Side-chain swaps in a minibinder against Stage V sporulation protein S

The target was Stage V sporulation protein S from Paenibacillus, with the sequence: MRKLMLEALFYLAWGRIMKMRPFAKVSPSLGDYMQETTYESDRDAHRQAVQISKALHLVSPHVFWETECLVMAFAAMKMLERRKLPSTLYLGMRRDEKGGNAAHAWLRSGRFYLTGAKEIEQYTVVGRFAKQFN

The starting binder had the sequence: DKEDEKEDKEMNEEYIKYWEKELKRLKEEAKKNDTPEVRKKIKQAKLALEFLKKHGFQKFYKMA

This is the structural model for those sequences.
Amino acid sequence: MRKLMLEALFYLAWGRIMKMRPFAKVSPSLGDYMQETTYESDRDAHRQAVQISKALHLVSPHVFWETECLVMAFAAMKMLERRKLPSTLYLGMRRDEKGGNAAHAWLRSGRFYLTGAKEIEQYTVVGRFAKQFN
Amino acid sequence: DKEDEKEDKEMNEEYIKYWEKELKRLKEEAKKNDTPEVRKKIKQAKLALEFLKKHGFQKFYKMA
């Protein structure tokens, strides 16, 4: 777990840097637009995804920069990529009857939601990206 | 900068075109087979288009 937390710290910084770039330059690296990866994963893949999520959530409160949902998702995506695990990034919007808007990003691998898992049913998906590995 | 804004606008237009095409496809499907699932997808496409046309995708990126 300690080595995984150091990796999480590094990729949270990476995710913050990526968020500072224009989305048009970042989006090609996110995967295939409006596609989804399989919900099936073996036990080892699932365990790795759970451990990555734990490491990110243990470290993120203690960094000195903001770790918004997209920063968290970018970090999780890179950690999954290093392990050749597929991911689907979801970008959702929510509004109320008075026109207020909220944006949310969440990341899934197999059936497990690594980041941004709370209240996702409240959001309308306006974009998603599927990243596959052979 | 100005080049980055141009690229963001072009990308946003591509996403709008995707949803316009999808909305058209779903409306044609509803003429043949009007199901709750198709109606839900139409509602999703309309909401996505409204957001992208009114605010643009860069605003989403800044908010998230």

None of these binders was made or assayed, and all structures and effects on binding are predictions.

1. The first round made the swap Q44F in the binder's second helix, where the glutamine had only grazed target T124. After the swap, the binder was predicted to bind more loosely. F44 rested against T124, but binder A48 lost contact with target V126, suggesting that the ring disturbed the neighbouring fit.

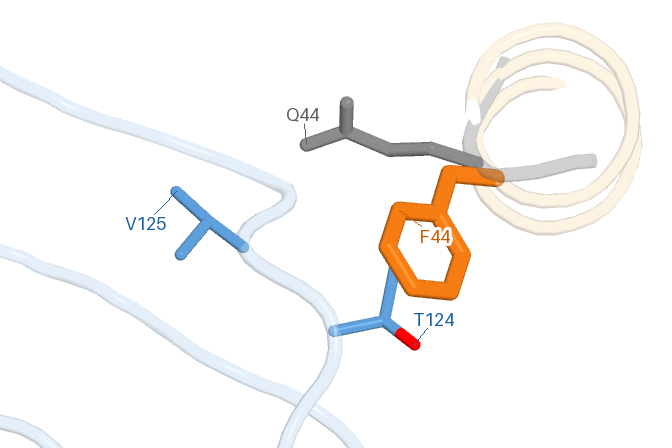
Q44F beside target T124 and V125, with the old side chain in gray, the new one in orange and target residues in blue. Here and below, any dashes link polar atoms that lie close in one sampled model; the discussion ignores those that don't recur across predictions.

2. D8H, W19L and K62D came together. On the target, D8 had hydrogen-bonded to the A24 backbone, W19 had packed against M34 and V126 and bonded to the latter's backbone, and K62 had brushed K19. The set seemed to hurt modelled binding. H8 and L19 still touched target A24 and V126, respectively, but without the backbone hydrogen bonds, a plausible cost that could not be assigned to one swap.

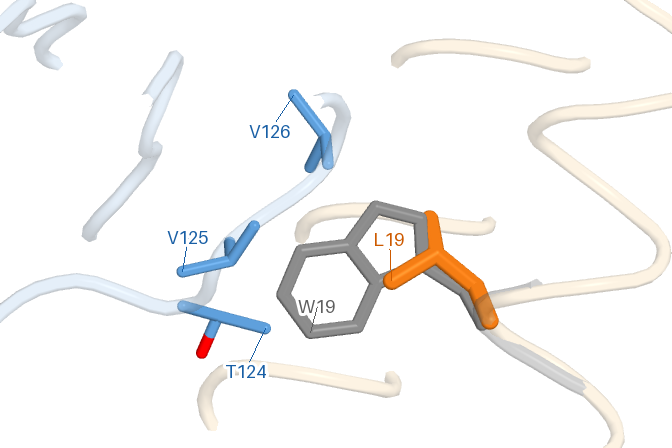
W19L near target T124, V125 and V126, with the old binder laid onto the new pose.

3. M11F, Q44Y and F51L replaced a methionine lying against target F23, A24 and S27, a glutamine at the edge of target T124, and a phenylalanine on target M93. Together they gave a severely compromised predicted affinity. No reliable pose emerged, so contacts could not explain the loss.

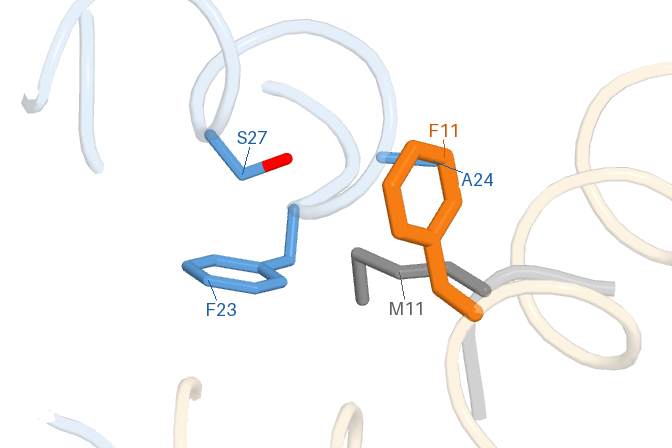
M11F with target F23, A24 and S27.

4. D8N changed only the first-helix aspartate that bonded to the backbone of target A24. Computed against the parent sequence, the outcome was positive for binding, and the swap was carried forward. N8 kept the bond, while binder Y15, W19 and Y61 gained contacts with target F129, Y33 and V26, respectively. A neutral amide may have been easier to bury there than a carboxylate.

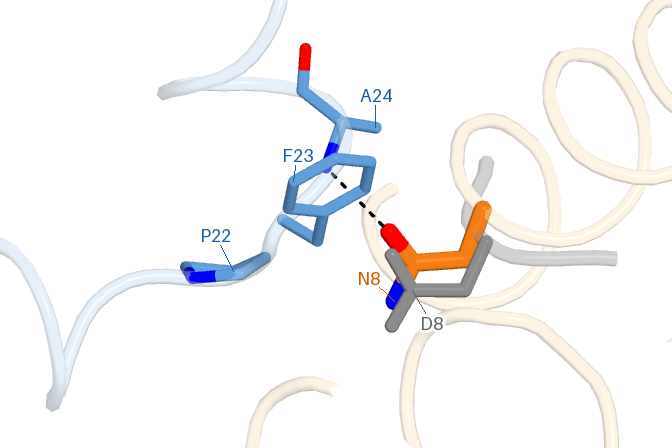
D8N beside target P22, F23 and A24.

5. E7F, Y15F and A48E altered the binder's salt bridge to target K25, its tyrosine against target F23, Y33 and F129, and its alanine on target V126. Afterwards, the binder was expected to bind far more loosely. It could not be placed with confidence; a charge facing hydrophobic V126 was one possible cause, but was not examined alone.

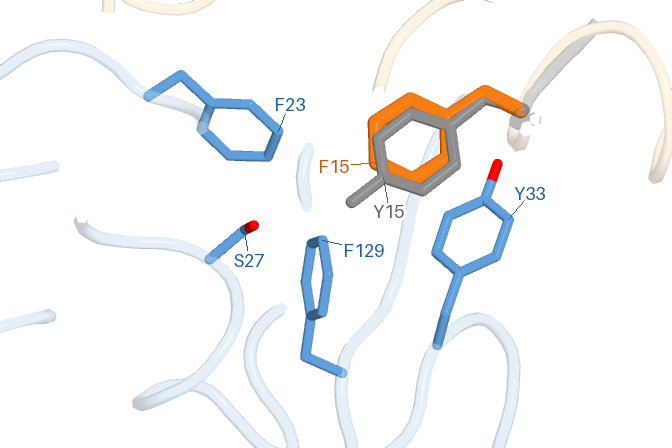
Y15F among target F23, S27, Y33 and F129.

6. M11N, Y18M and W19F all fell in the first helix. M11 had touched target F23 and A24, Y18 had covered target Y33 and M34, and W19 had linked target Y33, M34 and V126. The combination seemed not to matter for predicted binding and was set aside. F19 kept only its packing against V126 and M18 only Y33, but new hydrogen bonds from binder N11 and Y15 to target S27 may have compensated.

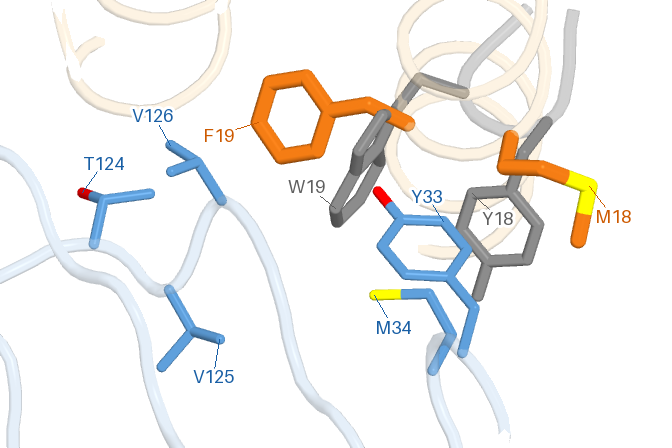
W19F and Y18M with target Y33, M34 and V126.

7. Y15M, A48M and F51Y changed residues that had rested, in turn, on the target's aromatic cluster (F23, Y33 and F129), its V126 and its M93. The resulting predicted affinity was compromised. M48 kept its partner and Y51 added target N101, but M15 reached only Y33. Losing the ring at binder position 15 was a plausible, unisolated cause.

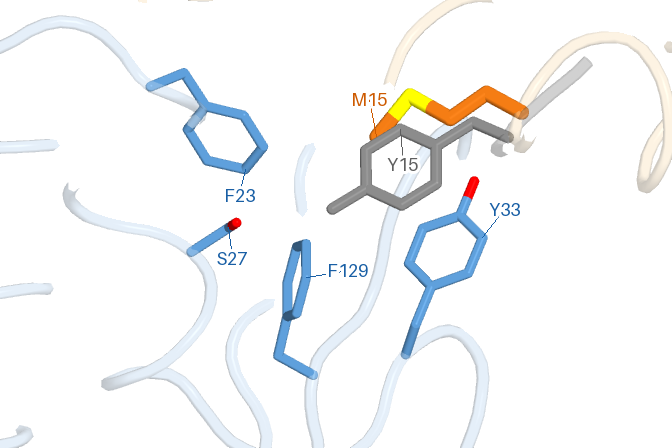
Y15M among target F23, S27, Y33 and F129.

8. L47E placed an acid where a second-helix leucine had leaned on target T124. The computed outcome was flat for binding, and the parent sequence stood. E47 hydrogen-bonded to the same threonine, which apparently accepted either a polar or a nonpolar neighbour.

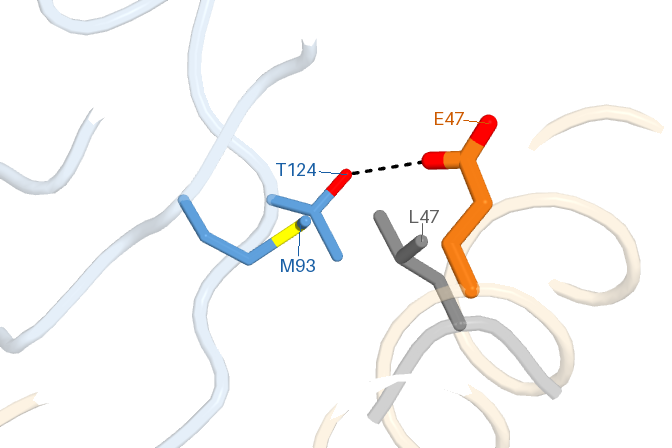
L47E beside target M93 and T124.

9. Y18W, F57I and Q58H were combined. Y18 had touched target Y33 and M34, F57 had spanned target F23, L91, V126 and F129, and Q58 had bonded to the F23 backbone. The binder was predicted to bind as before, and the swaps were not kept. W18 retained both partners, I57 retained only F23, and H58 made no lasting contact. The broad reach of F57 thus appeared dispensable, unless W18 offset its loss.

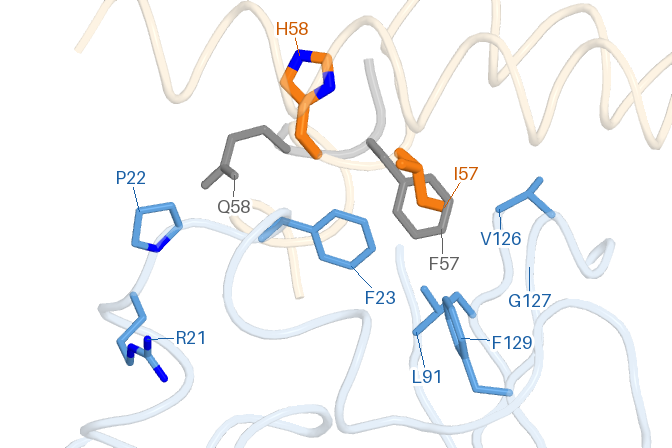
F57I and Q58H with target F23, L91, V126 and F129.

10. W19M, Q44N and Q58S replaced the tryptophan bonded to target Y33 and V126, a glutamine against target T124, and the glutamine bonded to target F23. They seemed to hurt computed binding. N44 found backbone hydrogen bonds to target R95 and Q122, whereas M19 merely packed against T124 and V126, and S58 scarcely reached F23. The new bonds apparently did not repay what was lost.

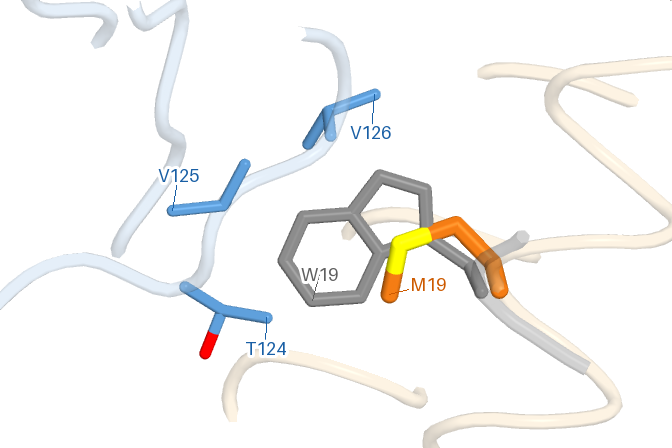
W19M near target T124, V125 and V126, with the old binder superposed on the new pose.

11. E7R reversed the charge of the glutamate paired with target K25. Introduced into the binder, it reduced the predicted affinity. R7 instead touched target P28 and bonded to the target A24 backbone, which binder N8 released. An acid probably suited this position because it complemented the lysine, which an arginine would repel.

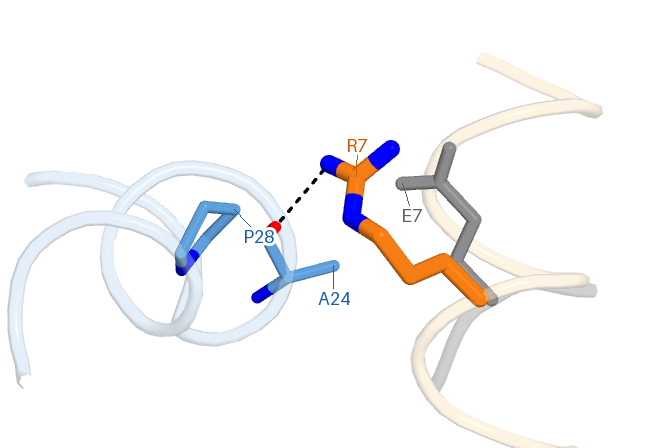
E7R with target A24 and P28, with the old binder laid onto the new pose.

12. F60L shrank a third-helix residue that had sat against target L91, G92, M93 and A103. Against the parent sequence, the computed outcome was strongly positive, and the swap joined D8N. L60 exchanged G92 for target V126, while binder F51, L52 and K62 gained contacts with target N101, V126 and K19, respectively. The smaller side chain may have let the binder settle more closely onto the target's strands.

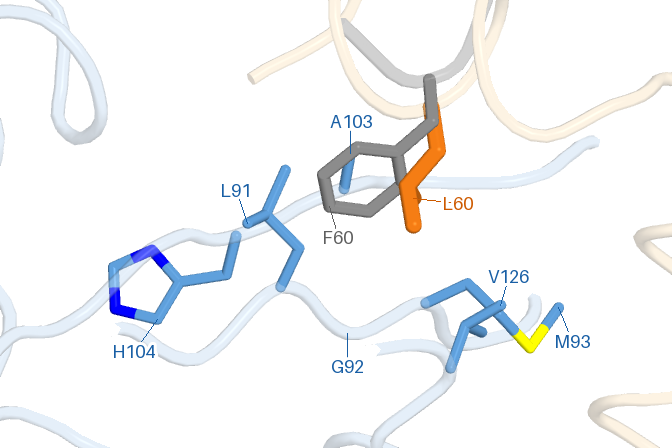
F60L among target L91, G92, M93, A103 and V126.

13. W19Y alone replaced the tryptophan that packed against target M34 and V126 and hydrogen-bonded to target Y33 and the V126 backbone. After this swap, the binder was predicted to bind much more loosely. Y19 bonded to the backbones of target V125 and V126 but left Y33 and M34, and binder E7 lost its salt bridge. The indole probably joined the target's loop and strand in a geometry that tyrosine could not reproduce.

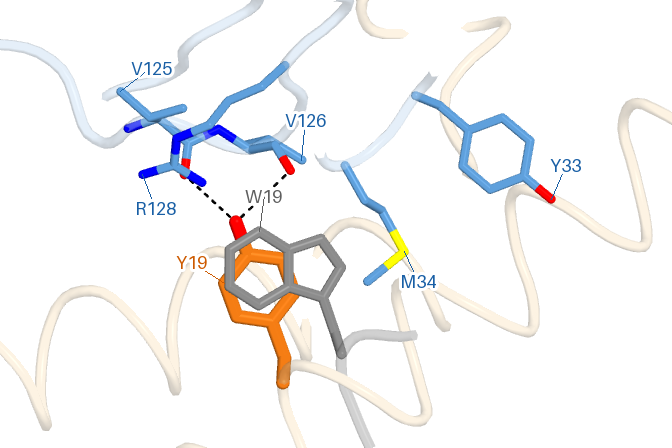
W19Y with target Y33, M34, V125 and V126.

14. Y15F, W19F and L60W changed the tyrosine on the target's aromatic cluster, the same bridging tryptophan, and the leucine against target L91, M93, A103 and V126. The set seemed to hurt predicted binding badly. F15 lost target F129 and F19 made no hydrogen bonds, although W60 spread to target L70, G92 and A105. Excess bulk at position 60 would fit round 12, but its share was not isolated.

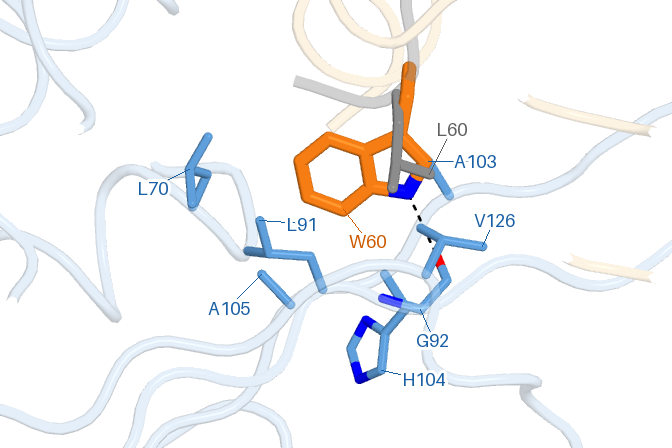
L60W among target L70, L91, G92, A103 and A105.

15. H55N replaced a histidine in a binder loop that had hydrogen-bonded to target N101. Predicted affinity was conserved, and the parent sequence was retained. N55 hardly reached N101, implying that the bond had contributed little.

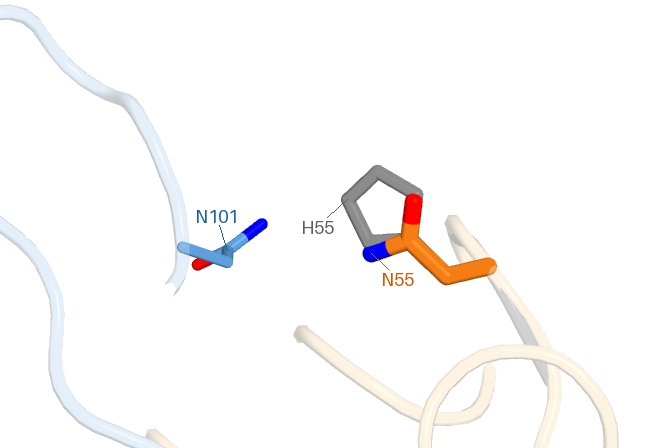
H55N beside target N101.

16. M11V, H55P and F57I altered the methionine on target F23 and A24, that same histidine, and the phenylalanine spanning target F23, L91, V126, G127 and F129. The computed outcome was positive for binding, and all three were carried forward. V11 kept both partners, P55 lay against target M93, I57 touched only F23, and binder F51 gained target R94 and R95. Proline may have stiffened the loop, or smaller side chains eased the fit; no single swap could be credited.

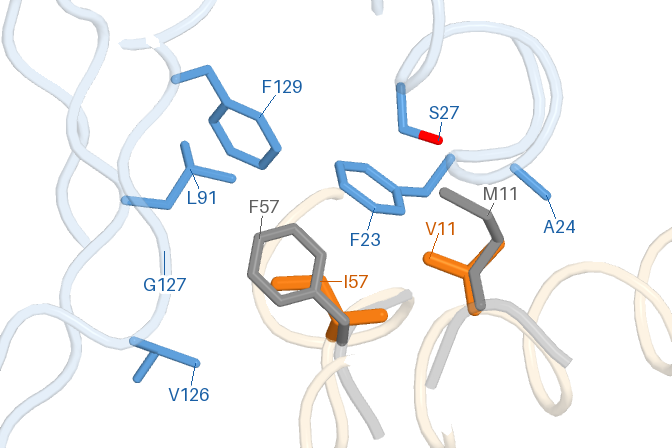
F57I and M11V with target F23, A24, L91, V126 and F129.

17. Y15F, now alone, removed the hydroxyl from the ring lying against target F23, Y33 and F129. The binder was expected to bind as before, and the swap was not adopted. F15 kept these partners and added target M34 and G127. The ring therefore seemed to matter more than the hydroxyl, pointing to the accompanying swaps in rounds 5 and 14, although those had different parent sequences.

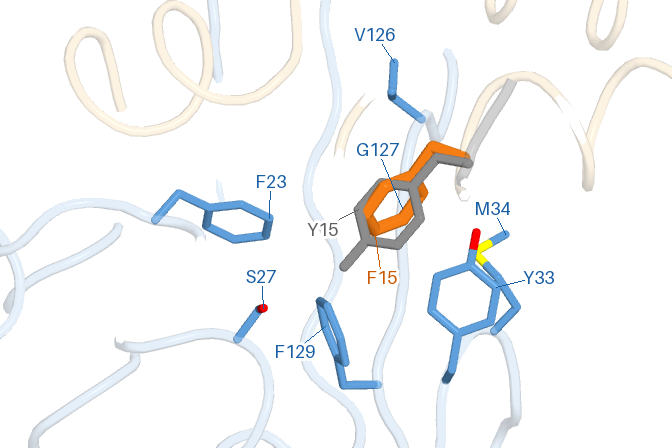
Y15F with target F23, Y33, M34, G127 and F129.

18. E50R reversed the second-helix charge that had formed a salt bridge with target R95. It seemed not to matter for modelled binding and was not kept. R50 sat near the like-charged R95, so the contacts did not explain this tolerance, though solvent may have screened the pair.

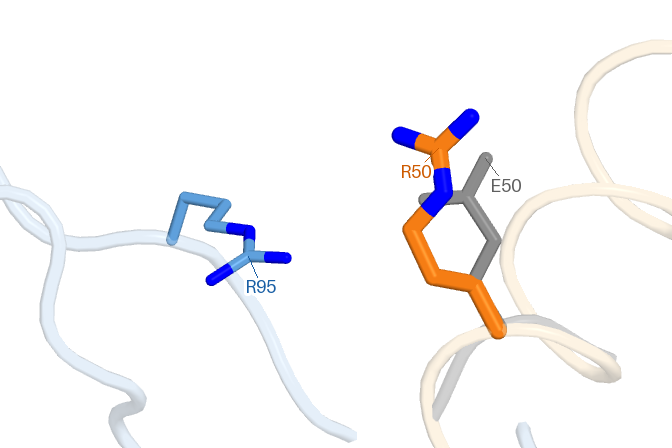
E50R beside target R95.

The best design overall came from round 16 and carried D8N, M11V, H55P, F57I and F60L. It was predicted to bind far better than the start, with a confidently modelled interface. Its sequence was: DKEDEKENKEVNEEYIKYWEKELKRLKEEAKKNDTPEVRKKIKQAKLALEFLKKPGIQKLYKMA

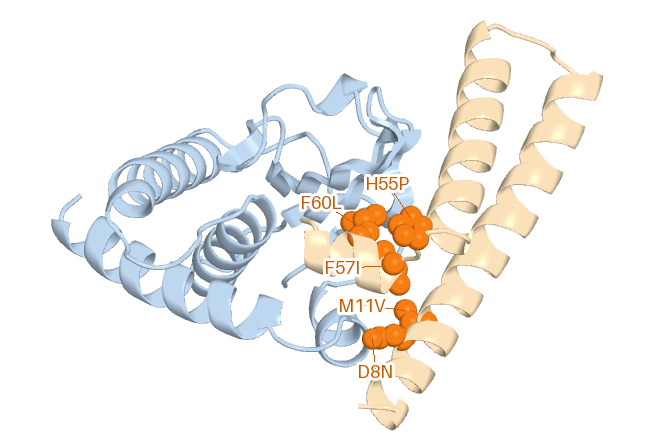
The final complex, with the target in pale blue, the binder in pale orange and side chains that differ from the start as orange spheres.

The predictions favored a binder whose first helix offered an aromatic ring, tyrosine or phenylalanine, at position 15 for target F23, Y33 and F129, and tryptophan at 19 for target Y33, M34 and the V126 backbone. They preferred asparagine to aspartate at 8, beside the target A24 backbone, and glutamate to arginine at 7, opposite target K25. Against the target's strands, leucine at binder position 60 was much preferred to phenylalanine. Binder F51 also covered these strands, and binder Y61 lay among target K19, F23, L70 and F74, although neither was varied alone. Valine at 11, proline at 55 and isoleucine at 57 were favored as a group.

The predictions argued against aromatic bulk at binder positions 44 and 60, and against replacing W19, which was tolerated only once, as phenylalanine alongside other swaps. Binder positions 47 and 50 were permissive toward the changes tried, and additional contacts did not by themselves signal tighter predicted binding.